# Antibody Fv variants against Pseudomonas Pal

The target is the peptidoglycan-associated lipoprotein Pal from Pseudomonas.

Target sequence: TTIYYQYYSSYLKPEAKRALEVNSKDLKANGARVVLEGNTDERGTREYNMALGERRAKAVQRYLVLQGVSPAQLELVSYGKERPVATGHDEQSWAQNRRVELRK

Starting Fv, numbered sequentially along each chain: VH: QVQLQESGPGLVKPSETLSLTCAVSGYSISSGKYWGWIRQPPGKGLEWIGSISGSWITQYNPSLKSRVTISVDTSKNQFSLKLSSVTAADTAVYYCAGIDTRHYAIENWGQGTLVTVSS VL: QSVLTQPPSVSAAPGQKVTISCSGSSSLMIEGDISWYQQLPGTAPKLLIYDDNKRPSGIPDRFSGSKSGTSATLGITGLQTGDEADYYCGTVDENGIPVFGGGTKLEIK

A model of the two together, with the target as the first chain:
């Protein structure tokens, strides 16, 4: 599952909240551990984007915990801009990179 | 030991441009903070003016946007504020600020400098 | 007015406890991290609390922060006359813009 963000932002979009509510039910039921991988688009310094990726992952963690998922099930990592899924230099590519991935 | 220090004229005439510089010491301005300007009219609360992100993109208070420019000089480790067409309403203590993007907190505040707009 | 709402003033005697509230929209309060700032008379603000409830190095533990629902609270115990100041809550909104409460004046009687 992948949660997408607007430029600059670490705030969850409404559709992201709905997706996380669904995932929280599964995580509570099965107790699975997941890694929340925070990512950004290429714009800005590596240090700035490491921090932004971390905030994005933390926002997902915070919302899942609010929904009842145990913090022990959740691990956070930020890749900043270092793990792009799209390599273009346009909004279409950047939007795909502004994301948090939930990885088992 | 990060320190921020404002400098610039304390008196500006109406219709002219208010110009301030913030010197950053103990920390590289190119690092991953937002750098911003906040003002406080005498006896009133804090008002964000604008900031510049680690990607060097500026964001400005919508009420001031047409009159504000924030810029960075990385070689001098400084950032600056220009506020054009000032009026008496722009009289305030001006603070430069370092904003931690990981914690959404203003860790570093300058000492503040009073700028009076008077003819 | 202010995006974050604080009472205009609170008062208490030395040695007592006081709380200062801060409220805002659910997006700011739930998704944002609340910070608190102390502004002593004639000085620049100073960070007291970040991440809702954490203290920077050098801030004594009689200053505390908490957040529940759409409300955040700064608690100050063992009040001293030197605590007389203006207190501001703040956060950064979804567009990366810093926002502040209107400030609360703490009077030590």
């Amino acid at each position: 599952t992948t949660i997408y963000y607007q430029y600059y932002s670490s705030y969850l979009k409404p559709e992201a909240k709905r997706a996380l509510e669904v995932n929280s039910k599964d995580l509570k039921a099965n107790g699975a551990r997941v890694v929340l991988e925070g990512n950004t688009d290429e714009r800005g310094t590596r240090e700035y984007n490491m921090a932004l990726g971390e905030r994005r992952a933390k926002a997902v963690q915070r919302y899942l915990v609010l929904q009842g998922v145990s913090p022990a099930q959740l691990e956070l990592v930020s890749y900043g801009k270092e793990r792009p899924v799209a390599t273009g230099h346009d909004e279409q590519s950047w939007a795909q990179n502004r994301r948090v991935e939930l990885r088992k | 030991q990060v320190q921020l220090q404002e400098s610039g004229p304390g008196l500006v005439k109406p219709s002219e441009t208010l110009s301030l510089t913030c010197a950053v010491s103990g920390y590289s301005i190119s690092s991953g903070k937002y750098w911003g300007w906040i003002r406080q009219p005498p006896g009133k609360g804090l008002e964000w003016i604008g900031s510049i992100s680690g990607s060097w993109i500026t964001q400005y208070n919508p009420s001031l946007k047409s009159r504000v420019t924030i810029s960075v000089d990385t070689s001098k480790n400084q950032f600056s504020l220009k506020l054009s067409s000032v009026t008496a309403a722009d009289t305030a203590v001006y603070y430069c600020a370092g904003i931690d993007t990981r914690h959404y907190a203003i860790e570093n505040w300058g000492q503040g400098t009073l700028v009076t707009v008077s003819s | 007015q202010s995006v974050l709402t604080q009472p205009p003033s609170v008062s208490a005697a030395p040695g007592q406890k006081v709380t200062i509230s801060c409220s805002g929209s659910s997006s700011l309060m739930i998704e944002g991290d609340i910070s608190w700032y102390q502004q002593l008379p004639g000085t620049a603000p100073k960070l007291l609390i970040y991440d809702d409830n954490k203290r920077p190095s050098g801030i004594p533990d009689r200053f505390s922060g908490s957040k529940s629902g759409t409300s955040a609270t700064l608690g100050i115990t063992g009040l001293q006359t030197g605590d007389e100041a203006d207190y501001y809550c703040g956060t950064v909104d979804e567009n990366g813009i810093p926002v502040f409460g209107g400030g609360t004046k703490l009077e030590i009687k």

All structures and binding effects here are model predictions, and experiments might show something different.

## 1. Heavy-chain Y104H with light-chain L28G/E31R

This variant puts a smaller ring in CDR-H3, and removes a hydrophobic side chain and reverses a charge in CDR-L1. The parent, here the starting Fv, has no reliable pose, so the old residues have no assignable contacts. The variant ranks lower and is dropped. Its pose is also uncertain, leaving the decline unexplained.

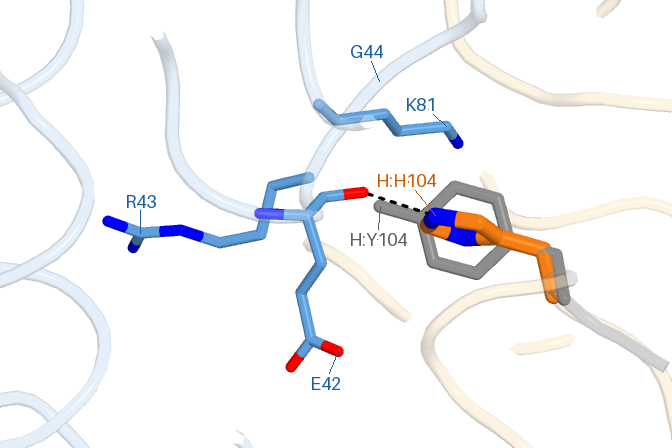
Heavy-chain Y104H near Pal E42, R43, G44 and K81, with the parent laid onto the new pose; old side chains are gray, new ones orange and Pal residues blue. Each close-up shows one of several predicted models, with close polar atoms joined by dashes; a bond that most other predictions lack is treated as absent in the text.

## 2. Heavy-chain S53Y with light-chain S27D/L28S

CDR-H2 gains an aromatic ring and CDR-L1 becomes more polar, at positions with no known partners. Expected affinity is about the same, so the parent stays. The Fv still has no settled placement on Pal.

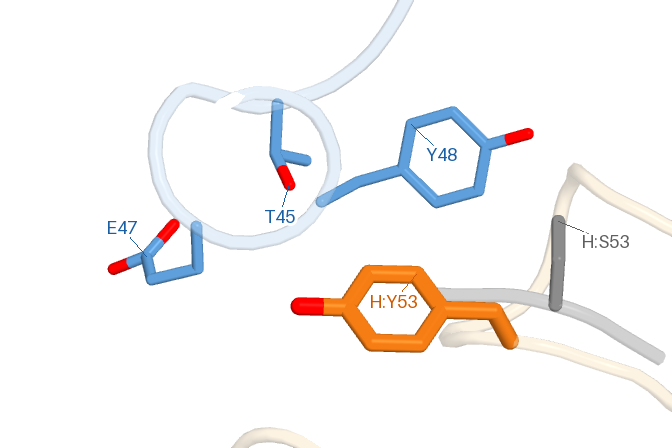
Heavy-chain S53Y near Pal T45, E47 and Y48, with the parent laid onto the new pose.

## 3. Heavy-chain R102Q with light-chain E94S

Charged residues in CDR-H3 and CDR-L3, neither with established contacts, become neutral. The result is expected to be a weaker binder and is set aside. Either charge might matter, but there is no dependable pose to show which.

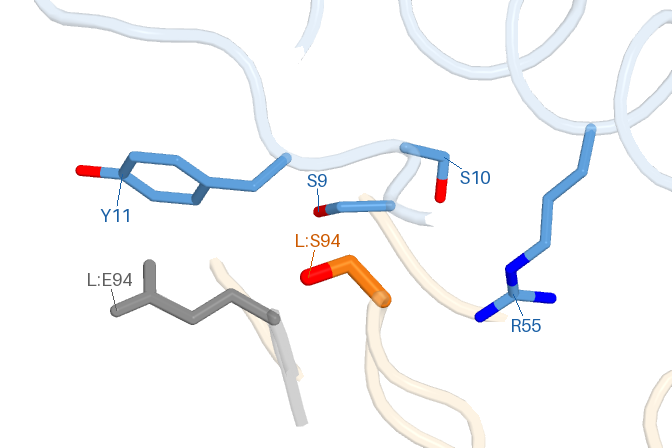
Light-chain E94S beside Pal S9, S10, Y11 and R55.

## 4. Light-chain D33K

This mutation turns a CDR-L1 acid, so far without a defined partner, into a base. It is expected to reduce affinity, and D33 is retained. Although the pose remains unresolved, the result suggests that positive charge suits this position poorly.

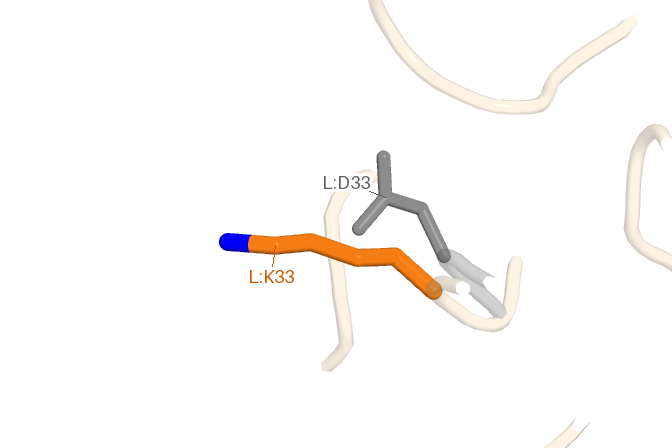
Light-chain D33K, with the parent laid onto the new pose and no Pal residue close enough to draw.

## 5. Light-chain V92E

A CDR-L3 valine with no assignable contacts becomes glutamate. The variant ranks about level with the parent and is not adopted. The added charge alone does not produce a reliable pose.

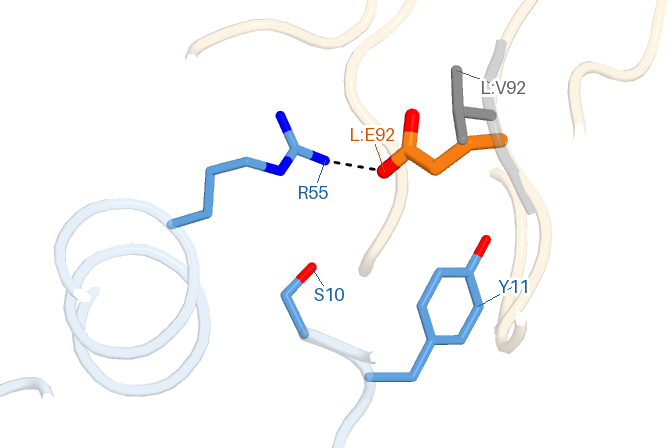
Light-chain V92E beside Pal S10, Y11 and R55.

## 6. Heavy-chain Y34D/S53A

A CDR-H1 tyrosine becomes a short acid, and a CDR-H2 serine loses its hydroxyl. Neither has defined contacts in the parent. This variant is expected to be a stronger binder and becomes the new parent.

A credible pose now emerges: heavy-chain D34 hydrogen-bonds to Pal Y8, while A53 rests against Pal Y8 and Y48. Smaller side chains may make room for these tyrosines, though the two mutations cannot be credited separately.

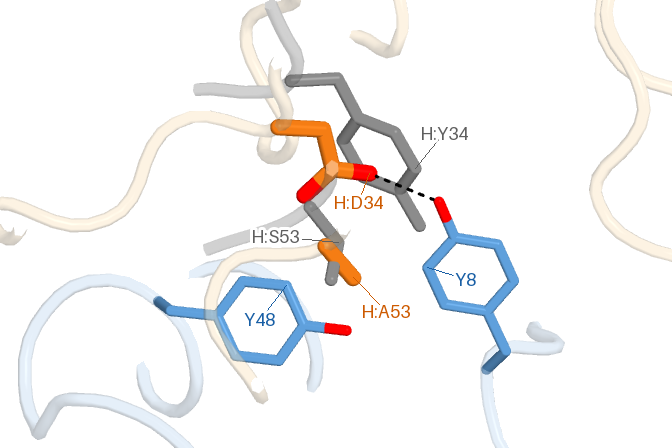
Heavy-chain Y34D/S53A with Pal Y8 and Y48.

## 7. Heavy-chain T101V with light-chain V92E

In the parent, CDR-H3 T101 lies against Pal Y48, and CDR-L3 V92 makes a backbone hydrogen bond to Pal Y11. Together the mutations are expected to enhance affinity, and both are carried forward.

Heavy-chain V101 contacts Pal Y48, A51 and L52, a hydrophobic helix patch that plausibly prefers a methyl to threonine's hydroxyl. Light-chain E92 forms a salt bridge with Pal R55. Nearby, light-chain I30 reaches Pal L66, while light-chain E31 and E94 lose hydrogen bonds to Pal L12 and S9. V92E was neutral in variant 5, so it may help only once the Fv is seated, or T101V may supply the gain.

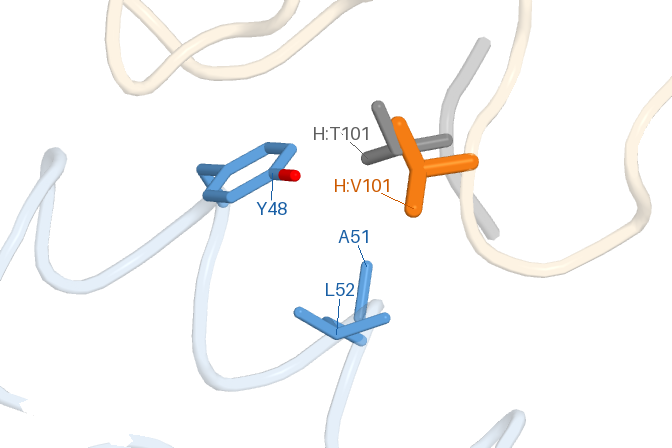
Heavy-chain T101V with Pal Y48, A51 and L52.

## 8. Heavy-chain G32A

G32 in CDR-H1 only grazes Pal T45 and Y48. With alanine here, the design ranks higher and replaces the parent.

The new methyl meets Pal E47. Heavy-chain D34 gains a hydrogen bond to Pal Y48, as heavy-chain A53 loses contact with that ring. Alanine probably fills a small gap and may also stiffen the loop.

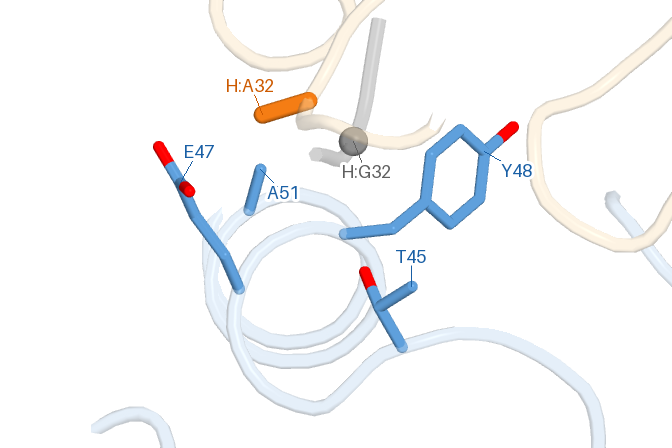
Heavy-chain G32A with Pal T45, E47, Y48 and A51.

## 9. Heavy-chain R102Y

R102 in CDR-H3 lies along Pal A51 and E54 and forms a salt bridge with E54. Tyrosine is expected to reduce affinity sharply, so arginine stays.

The ring touches the same residues but cannot supply the charge pair. Heavy-chain S55 also loses its hydrogen bond to Pal Y7, although heavy-chain A53 regains Pal Y48. The missing salt bridge is the likeliest cause, since packing alone seems insufficient here.

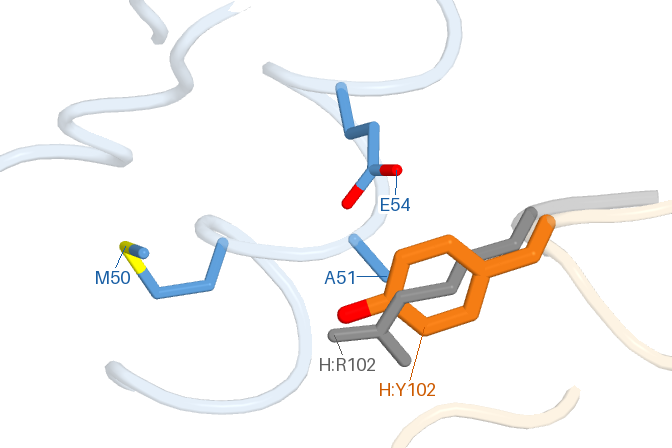
Heavy-chain R102Y with Pal M50, A51 and E54.

## 10. Heavy-chain G54H/R102N

G54 in CDR-H2 brushes Pal G44 and Y48, while R102 pairs with Pal E54. The double mutant ranks far lower and is discarded.

The pose is no longer reliable. Asparagine lacks arginine's reach and charge, consistent with variant 9, and histidine may crowd the space beside Pal Y48. Either or both could be responsible.

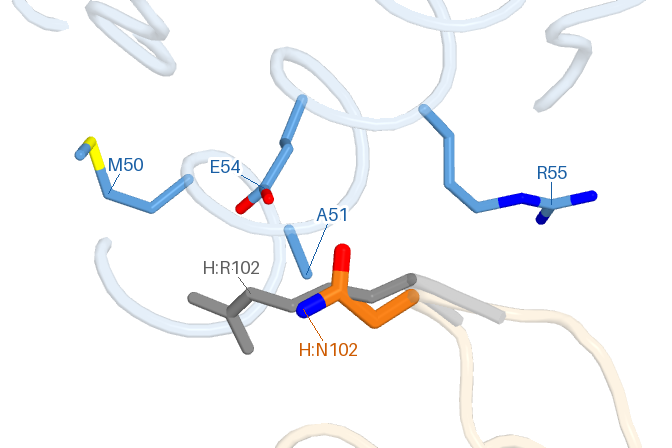
Heavy-chain R102N with Pal M50, A51, E54 and R55.

## 11. Heavy-chain R102E with light-chain D33R

Two charges are reversed: heavy-chain R102, the partner of Pal E54, and light-chain D33, which forms salt bridges with Pal K58 and R62. A much weaker binder is expected, and the parent stands.

Heavy-chain E102 finds Pal K58 but sits close to the acidic Pal E54. Light-chain R33 lands beside Pal R55 and R62, and light-chain D51 loses its bridge to Pal K58. Repulsion and lost ion pairs probably outweigh the new hydrogen bonds from light-chain R33, E31 and E92. This reading also fits variant 4.

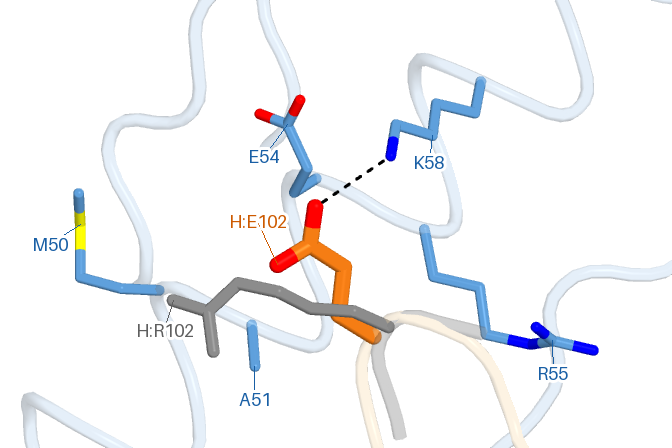
Heavy-chain R102E with Pal M50, A51, E54, R55 and K58.

## 12. Heavy-chain S30L/A105S

S30 in CDR-H1 makes a backbone hydrogen bond to Pal T45, and A105 in CDR-H3 has no lasting contact with Pal. The pair is expected to enhance affinity and joins the parent.

Heavy-chain L30 keeps the backbone bond, S105 remains unengaged, and heavy-chain S31 loses a hydrogen bond to Pal E47. These contacts do not explain the gain.

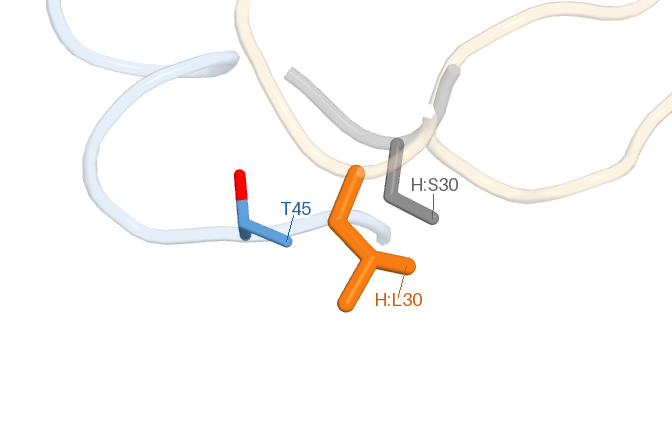
Heavy-chain S30L with Pal T45.

## 13. Heavy-chain S31G/K33Y with light-chain E31Q

In CDR-H1, S31 skims Pal E47 and Y48, and K33 skims Y48. Light-chain E31 in CDR-L1 contacts Pal Y11, hydrogen-bonds to Pal L12 and R62, and forms a salt bridge with Pal K17. The variant ranks higher, and all three mutations are kept.

Light-chain Q31 gives up the salt bridge but preserves the other contacts and adds packing against Pal L12, so that charge appears dispensable. Heavy-chain G31 and Y33 stay peripheral. Pal E47 gains a hydrogen bond from heavy-chain Y27 and loses contact with heavy-chain A32. A reshaped CDR-H1 may contribute, but no mutation is isolated.

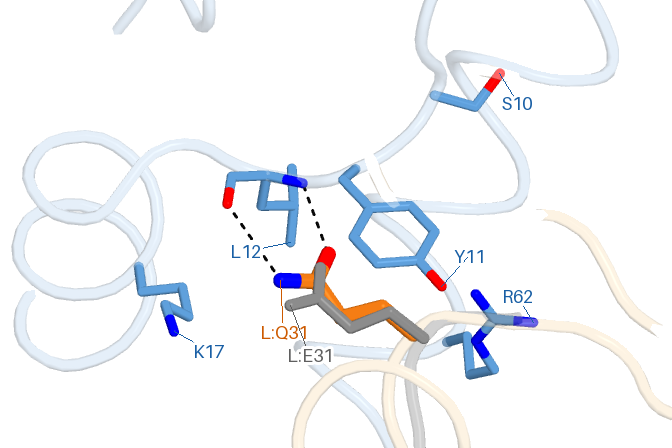
Light-chain E31Q with Pal S10, Y11, L12, K17 and R62.

## 14. Light-chain P98I

P98 in CDR-L3 makes no persistent contact with Pal. The isoleucine variant is expected to be a stronger binder and becomes the parent.

I98 does not engage Pal either, but heavy-chain A53 and S55 now press against Pal Y7. The effect is probably indirect, perhaps through loop shape or the way the two chains fit together.

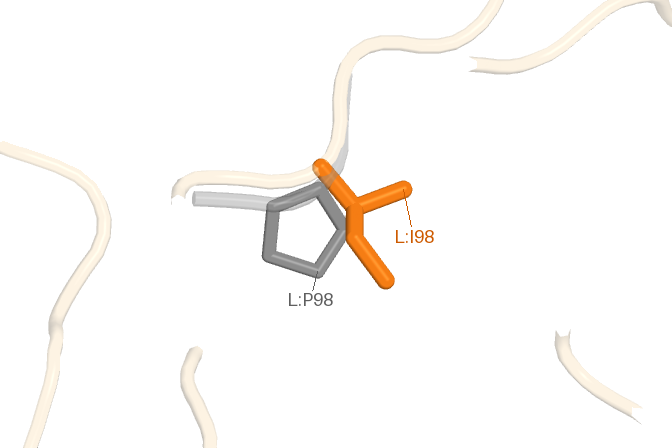
Light-chain P98I, with no Pal residue close enough to draw.

## 15. Heavy-chain L30N/G31A with light-chain S27V

In this parent, heavy-chain L30 rests against Pal T45 as well as making its backbone bond. Heavy-chain G31 is in marginal contact with Pal E47 and Y48, as is light-chain S27 in CDR-L1 with Pal Y11. The combination is expected to reduce affinity and is not kept.

Heavy-chain N30 retains the bond but loses the packing, and A31 stays marginal. New contacts from light-chain V27 to Pal Y11 and from heavy-chain I57 to Pal R43 apparently do not compensate. Losing leucine's nonpolar surface is one possible cause, and losing glycine's flexibility is another.

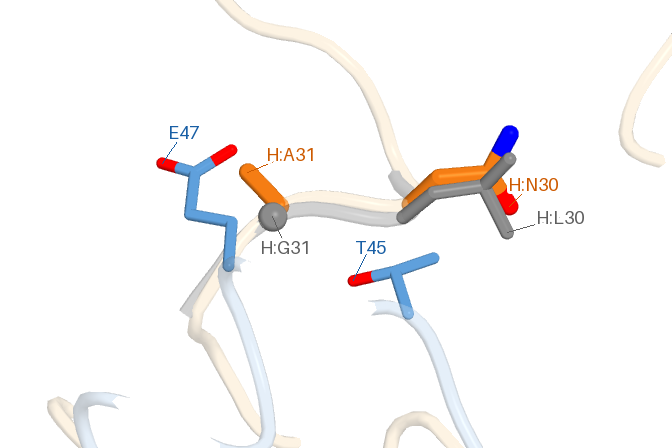
Heavy-chain L30N/G31A with Pal T45 and E47.

## Final design and what Pal favors

Variant 14 is the best design, ranking far above the start with a confidently predicted interface. It carries heavy-chain S30L/S31G/G32A/K33Y/Y34D/S53A/T101V/A105S and light-chain E31Q/V92E/P98I.

Final sequence: VH: QVQLQESGPGLVKPSETLSLTCAVSGYSILGAYDWGWIRQPPGKGLEWIGSIAGSWITQYNPSLKSRVTISVDTSKNQFSLKLSSVTAADTAVYYCAGIDVRHYSIENWGQGTLVTVSS VL: QSVLTQPPSVSAAPGQKVTISCSGSSSLMIQGDISWYQQLPGTAPKLLIYDDNKRPSGIPDRFSGSKSGTSATLGITGLQTGDEADYYCGTEDENGIIVFGGGTKLEIK

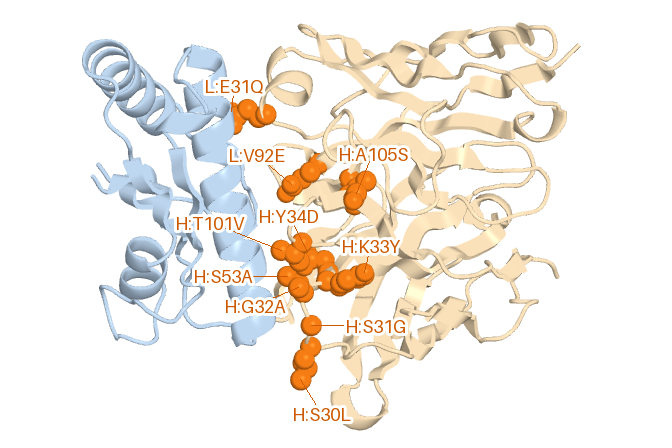
The final complex, with Pal pale blue, the Fv pale orange and side chains that differ from the start as orange spheres.

The predictions favor matched charges along Pal's helix. Heavy-chain R102 pairs with Pal E54, while light-chain acids face the basic residues: D33 to R55, K58 and R62, D51 to K58, and E92 to R55.

They also favor compact side chains around Pal's tyrosines. Heavy-chain V101 covers the Y48, A51 and L52 patch, D34 and the G54 backbone hydrogen-bond to Y48, and A53, S55 and I57 meet Y7. At the edges, hydrophobic heavy-chain L30 suits Pal T45, and neutral, polar light-chain Q31 suits Pal Y11 and L12. Alanine at heavy-chain 32 and isoleucine at light-chain 98 each improve the ranking as single mutations.

The main things to avoid are replacing heavy-chain R102 and placing a base at light-chain 33, since every variant that does either ranks lower. Bulk at heavy-chain 54 is also suspect, though it is not tested alone.